# Substitutions in a minibinder against a nematode Cu-Zn superoxide dismutase

The target is a Cu-Zn superoxide dismutase from Rhabditida, an enzyme that converts superoxide to oxygen and hydrogen peroxide.

Target sequence: MSTRAVAVLRNDQGVQGTVYINQEKESDPVVIKGEIKGLTPGFHGFHVHQYGDSTNGCISAGPHFNPFNKTHGGPKDETRHVGDLGNVEADANGVAKFEIVDNLVKIHGTNSVVGRSLVVHAGTDDQGRGEGDKKEESLKTGNAGARFACGVIALAAPQ

The binder starts as this 63-residue miniprotein: QSPLARRVKRMTKAQKVQRLKDLMAELAAKGLIHPPPDYGLEEWNFGDLEYDIVQLAEKLANQ

Predicted starting complex, target first:
């Protein structure tokens, strides 16, 4: 049976997004499909954060979800946080539409992301490739900047 | 970039963490945010810390 999860991303600056995560079995890749409106044009870091806790907005979501204690990377890197989904790209109208197929994010099993948060960041995730005085932070967070909008990842009704 | 944002950017990570903790504590004491648990701020990126320091300092200044 295919399981569905959903996150509704909002902030007080006019961002609205809906992101679905589908997975057949724990061994299968997830398909993450979504649309986020109200972004500045360009690339925005897109990550799973540890807590689905919105009591103080996106502050309470905690760090990137990193159950295996790895350094930050892009979604196609061997070394990455489980939550490292790279960037979504907003067009000139501030709309990001995307479909991401990922092998590390799960919605089944012990490291399921259900109950955690999806966060879209204000800036671009450098995917661990920052240099010089940006390098240390690049390997932790990708220098993606502030948590611009976020939402709890919850079980979605079946289709 | 505001003068506050430039000053915050020059702080060490430890200074940023402590400043953000102090801001959250003061805002919580005033009932303006929920009392924060330990968010593990030492693990946060510089951008998150810097942004939240500026936002919360401005929130406090507007009281």
């Amino acid at each position: 049976m295919s399981t569905r999860a959903v996150a509704v991303l909002r902030n007080d600056q006019g961002v609205q997004g809906t992101v679905y995560i589908n997975q057949e079995k724990e061994s299968d890749p997830v398909v993450i499909k979504g649309e986020i409106k109200g972004l500045t044009p360009g690339f925005h870091g897109f990550h799973v954060h540890q807590y689905g806790d919105s009591t103080n907005g996106c502050i309470s979501a905690g760090p990137h979800f990193n159950p295996f204690n790895k350094t930050h990377g892009g979604p196609k890197d061997e070394t990455r946080h489980v939550g490292d989904l790279g960037n979504v790209e907003a067009d000139a109208n501030g709309v990001a539409k995307f479909e991401i197929v990922d092998n590390l994010v799960k919605i089944h099993g012990t490291n399921s992301v259900v109950g955690r948060s999806l966060v879209v960041h204000a800036g671009t995730d450098d995917q661990g490739r920052g240099e010089g005085d940006k390098k240390e932070e690049s390997l932790k967070t990708g220098n993606a900047g502030a948590r611009f909008a976020c939402g709890v990842i919850a079980l979605a009704a079946p289709q | 970039q505001s003068p506050l944002a430039r000053r915050v950017k020059r702080m060490t990570k430890a200074q940023k963490v402590q400043r953000l903790k102090d801001l959250m504590a003061e805002l919580a004491a005033k009932g303006l945010i929920h009392p924060p648990p330990d968010y593990g701020l030492e693990e946060w990126n510089f951008g998150d810390l810097e942004y939240d320091i500026v936002q919360l300092a401005e929130k406090l200044a507007n009281q």

The site on the target is mostly loop, with a few helical residues. One stretch includes T55, N56, S60 and the hydrophobic I59. Another runs from E137, K140 and T141 through the small residues A144, G145 and A146 to R147.

In the starting design, binder loop residues H34 and Y39 face the first stretch, and W44 reaches both. Binder K13, on helix 2, forms a salt bridge with target E137, while binder D48, on helix 3, forms one with target R147.

Every structure and every statement about binding here comes from prediction, not measurement. Each mutant is compared with the parent sequence, meaning the best design up to that point.

## F46S and D48F

With F46S and D48F together in helix 3, predicted binding is weaker. In the parent sequence, D48 pairs with the charge of target R147 and hydrogen-bonds to its backbone, while F46 uses its own backbone to bond to target E137. The mutant cannot be placed reliably on the target. Phenylalanine cannot make either polar contact of D48, which is a plausible cause, but F46S may contribute too. Neither substitution is kept.

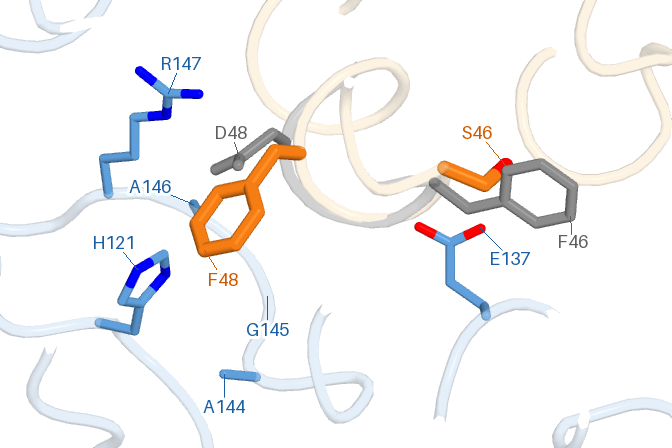
D48F and F46S laid onto the parent's pose near target E137 and R147, with old side chains gray, new ones orange and target residues blue. Dashes in these pictures mark polar contacts in a single prediction; a bond that most other predictions lack is treated as absent in the text.

## W44E

The loop substitution W44E is predicted to weaken binding. The tryptophan lies against target I59 and R147, and without it no dependable binding position emerges. Glutamate might look like a partner for the arginine, but it offers little to the isoleucine, so the lost hydrophobic surface probably outweighs any charge attraction. W44 stays.

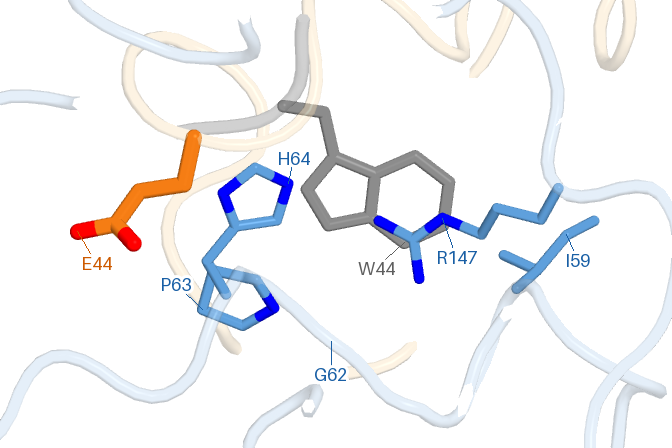
W44E beside target I59, G62, P63 and R147.

## Y39M and N45D

Computed binding goes down when the loop receives Y39M and N45D. Binder Y39 hydrogen-bonds to target N56 and rests on I59 and S60, while binder N45 contacts target E137 and T141. The mutant's placement is too uncertain to show new contacts. Methionine lacks tyrosine's ring and hydroxyl, and aspartate adds a charge, so this pair alone cannot tell us which is responsible. The starting design remains the parent sequence.

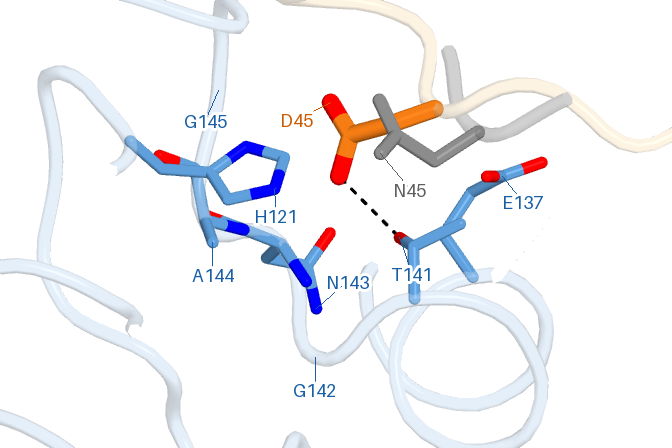
N45D from the double mutant, with target E137, T141, N143, A144 and G145.

## N45D

With N45D alone, predicted affinity increases. The asparagine touches target E137 and T141 and bonds to E137 through its backbone. The aspartate instead hydrogen-bonds to T141 and the backbone of A144 and G145, while touching E137 and N143.

Backbone NH groups in a loop are good partners for a carboxylate, which likely explains the gain. It also points to Y39M as the harmful half of the previous pair. N45D is carried forward.

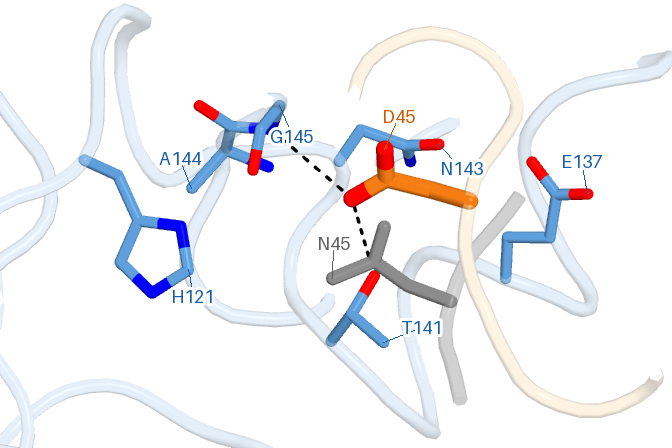
N45D among target T141, N143, A144 and G145.

## P36N and D48W

Combining P36N in the loop with D48W in helix 3 makes predicted binding much weaker. P36 only grazes target N56, whereas D48 lies along target G145, A146 and R147 and keeps its polar contacts with R147. No reliable complex is obtained. Replacing a small, closely engaged acid with a bulky neutral ring seems the likelier problem, although the two substitutions are not separated. Both are dropped.

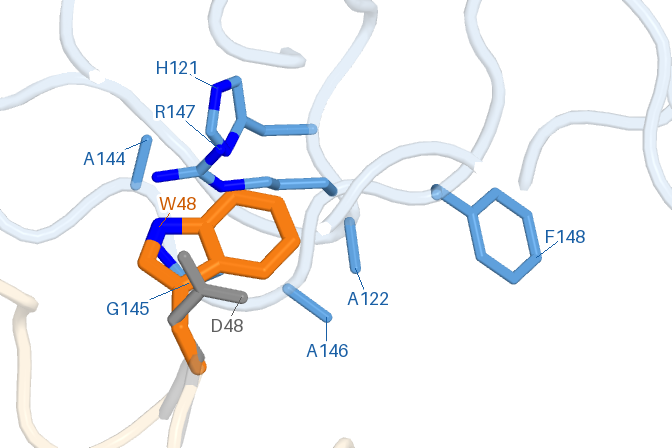
D48W laid onto the parent's pose, near target G145, A146, R147 and F148.

## Y51Q

Predicted affinity decreases with Y51Q in helix 3. In the parent sequence, the tyrosine covers target A146 and hydrogen-bonds to target Q13. The glutamine's contacts are unknown because the mutant has no trustworthy placement. Glutamine can still form hydrogen bonds, so what is missing may be the ring's reach and flat surface. Y51 is retained.

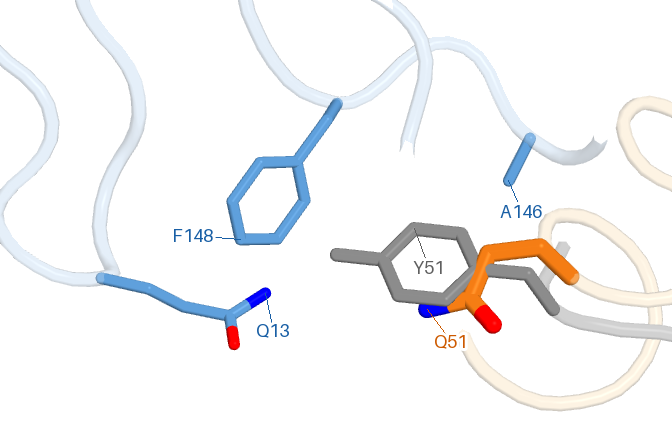
Y51Q with target Q13, A146 and F148.

## K13Q and D45N

K13Q, paired with the reversion D45N, sends computed binding sharply down. Neutral glutamine cannot replace the salt bridge from binder K13 to target E137, and the reversion removes the carboxylate held by target T141, A144 and G145. The prediction does not settle on a bound arrangement. Undoing N45D presumably explains part of the drop, and losing the lysine's charge may add to it. The parent sequence stands.

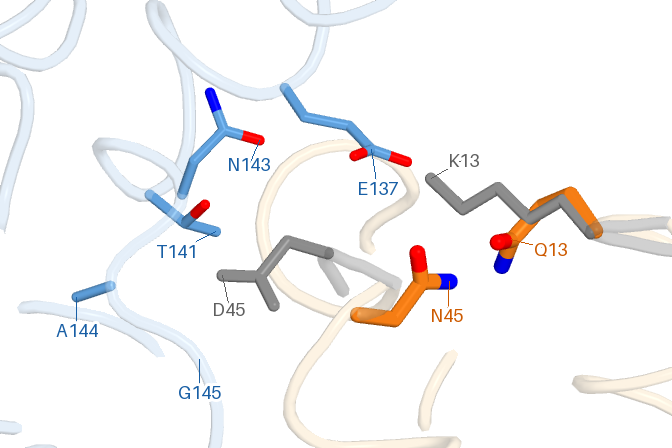
D45N and K13Q laid onto the parent's pose, with target E137, T141, A144 and G145.

## W44F

W44F is predicted to strengthen binding by a large margin. Phenylalanine keeps the tryptophan's contacts with target I59 and R147 and adds one with G62. Elsewhere, binder M24 in helix 2 comes against target N56 and I59, and binder E43 trades its salt bridge with target K140 for contact with P63.

The smaller ring may let the binder seat more closely. Taken with W44E, this suggests that the position needs a hydrophobic side chain and that phenylalanine fits it better than tryptophan. The parent sequence now carries W44F and N45D.

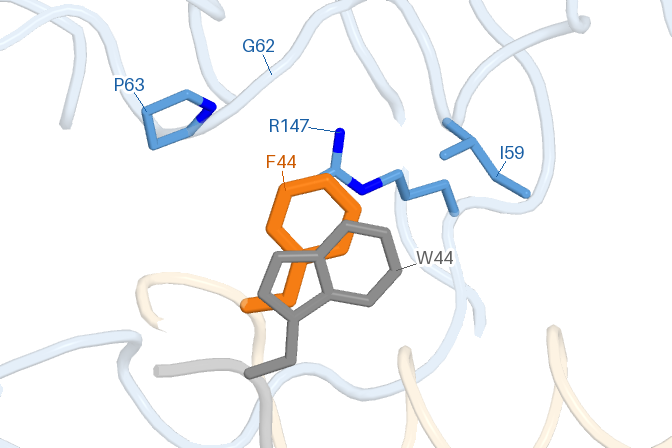
W44F with target I59, G62, P63 and R147.

## P36Y

The P36Y mutant has weaker predicted binding. Proline and tyrosine both make only glancing contact with target N56, so the contacts do not explain the result. Proline restricts the backbone and might help hold this binder loop in shape. It stays in place.

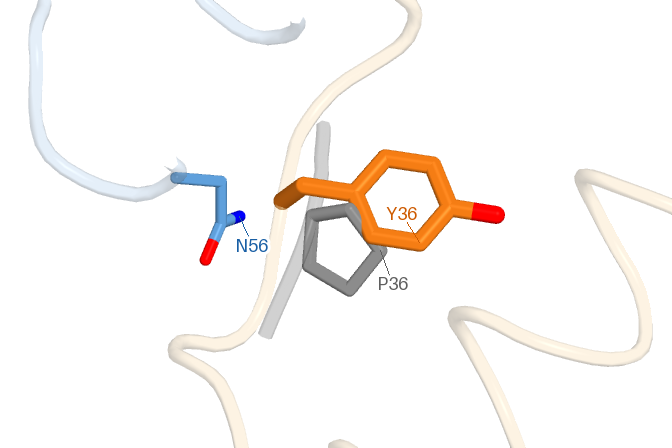
P36Y near target N56.

## Y39A and E43H

Predicted affinity decreases steeply with the loop substitutions Y39A and E43H. Alanine still touches target I59 but loses the tyrosine's hydrogen bond to N56 and its contact with S60. Histidine hardly reaches target P63, where E43 rests, and only brushes T141.

Binder H34 also loses its backbone bond to target N56, and binder D45 its bond to target T141. New contacts, from binder P37 to target S60 and from binder D48 to the R147 backbone, evidently do not compensate. Given the Y39M pair, removing the tyrosine is a likely contributor, though E43H is not cleared. Both are discarded.

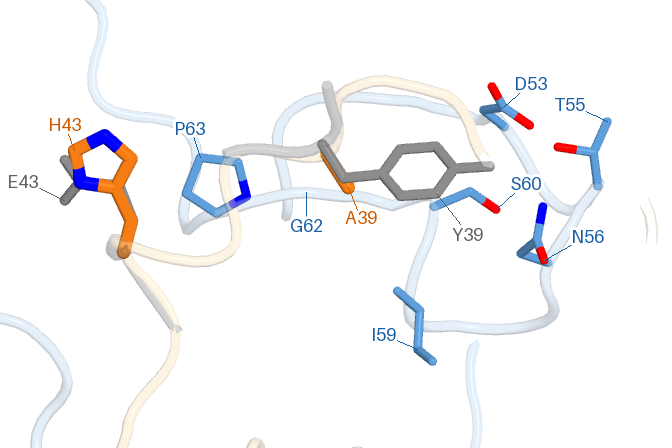
Y39A and E43H with target N56, I59, S60 and P63.

## K13E

Reversing a charge in helix 2 with K13E makes computed binding go far down. The lysine forms a salt bridge with target E137, and the glutamate mutant cannot be positioned with any certainty. Most likely an attraction has become a repulsion. This single substitution also supports the idea that K13Q contributes to the earlier loss. K13 is kept.

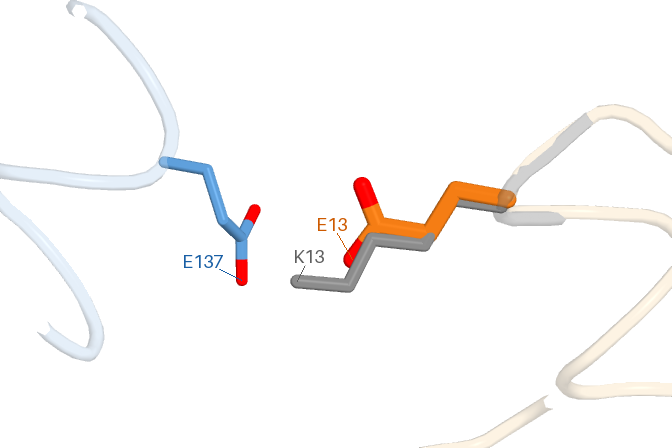
K13E laid onto the parent's pose beside target E137.

## D45N and F46H

With D45N and F46H, predicted binding is essentially unchanged. N45 keeps a hydrogen bond to the backbone of target G145 but gives up those to T141, N143 and A144. It also removes a negative charge close to target E137. At the start of helix 3, H46 lies against E137 just as F46 does.

Relief of that repulsion, or some benefit from histidine, could offset the lost bonds, but the pair cannot distinguish these. The parent sequence is not replaced.

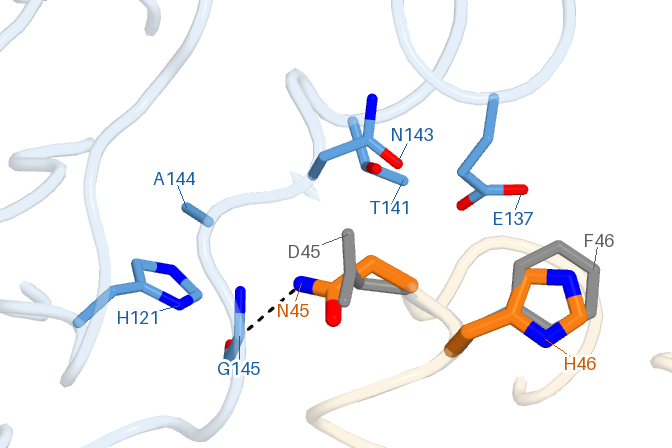
D45N and F46H with target E137, T141, N143, A144 and G145.

## P37G and F46H

Computed binding goes up when P37G accompanies F46H. Loop position 37 has no consistent target contact as either proline or glycine, and position 46 touches target E137 with either ring. The differences appear elsewhere: binder K13 now also lies against E137, and binder D48 meets target G145. Binder D45 no longer has its charge close to E137, though it loses its bond to the target N143 backbone.

Glycine may let the loop adjust, or histidine may suit its acidic neighbor better. Neither is tested alone, so the credit belongs to the pair, and both join the parent sequence.

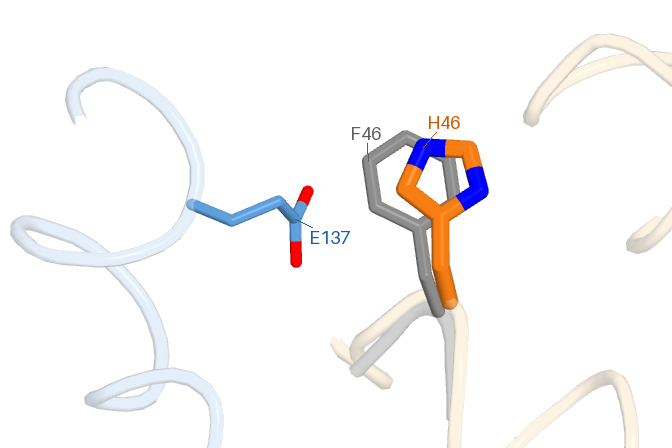
F46H next to target E137.

## Y39E and D52G

Y39E in the loop and D52G in helix 3 are together predicted to weaken binding greatly. E39 still reaches target I59 and S60 but lacks the tyrosine's hydrogen bond to N56. G52 loses the aspartate's contact with I59. Binder M24 also parts from target N56, although binder D48 gains a bond to the R147 backbone.

A looser hold on N56 fits the Y39A result, but glycine could also destabilize the helix. Neither substitution is adopted.

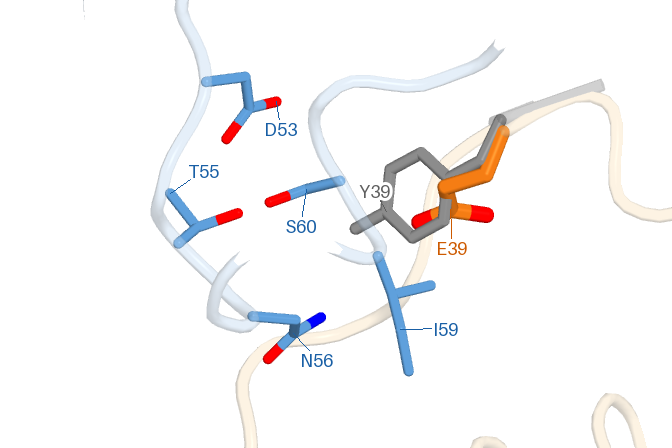
Y39E with target T55, N56, I59 and S60.

## G47L

G47L in helix 3 leaves predicted affinity about level. Leucine, like glycine, only skims target G145 and A146. Binder K13 loses its close packing with target E137 but keeps the salt bridge. There seems to be room for the larger side chain with little for it to grip, and G47 stays.

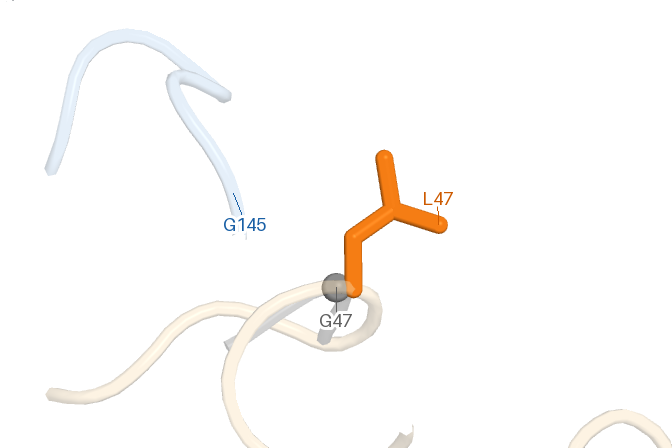
G47L near target G145.

## D45T

With D45T, predicted binding is far weaker. Threonine still touches target T141, but the aspartate's hydrogen bonds to T141 and the A144 and G145 backbone disappear. Binder M24 also loses target N56 and I59, and binder D48 loses G145, suggesting that the wider interface loosens.

Threonine is neutral and branches close to the backbone, so it probably cannot reach into this target loop as aspartate does, or as the similarly shaped asparagine partly can. D45 is retained.

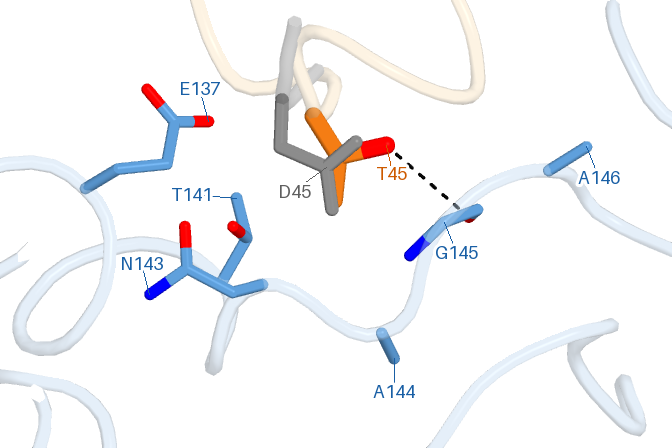
D45T with target T141, N143, A144 and G145.

## The resulting design

The best design overall comes from the P37G and F46H mutant and carries P37G, W44F, N45D and F46H. Its predicted binding is much stronger than the starting design's, and its interface is modelled with confidence.

Final sequence: QSPLARRVKRMTKAQKVQRLKDLMAELAAKGLIHPPGDYGLEEFDHGDLEYDIVQLAEKLANQ

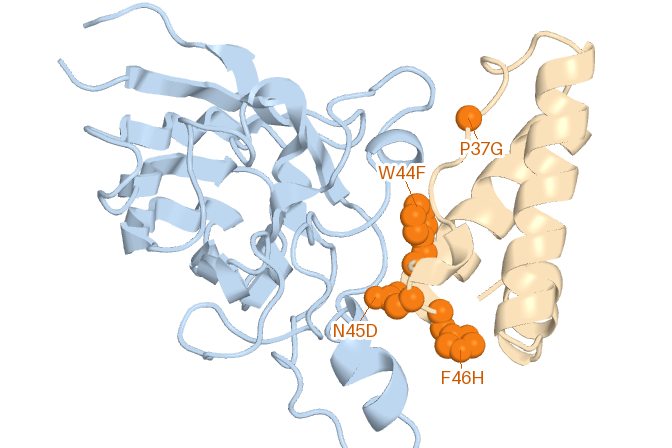
The whole final complex, with the target pale blue, the binder pale orange and the side chains that differ from the start as orange spheres.

## What this target wants from a binder

The predictions most clearly favor three features, each supported by single substitutions. Binder position 44 suits a compact hydrophobic ring against target I59, G62 and R147. Position 45 suits aspartate, bonded to target T141 and the A144 and G145 backbone. Position 13 suits a positive charge opposite target E137.

They also favor keeping binder Y51 over target A146, and P36 in the loop. Binder Y39 at target N56 and binder D48 at target R147 look important too, though that evidence comes from paired substitutions, as does the support for G37 with H46. Binder M24, I33 and H34 complete the contact around target N56 but are never varied.

On these predictions, avoid glutamate at binder position 13 or 44 and threonine at 45, and be wary of bulky aromatics at 48 or of giving up either interface tyrosine.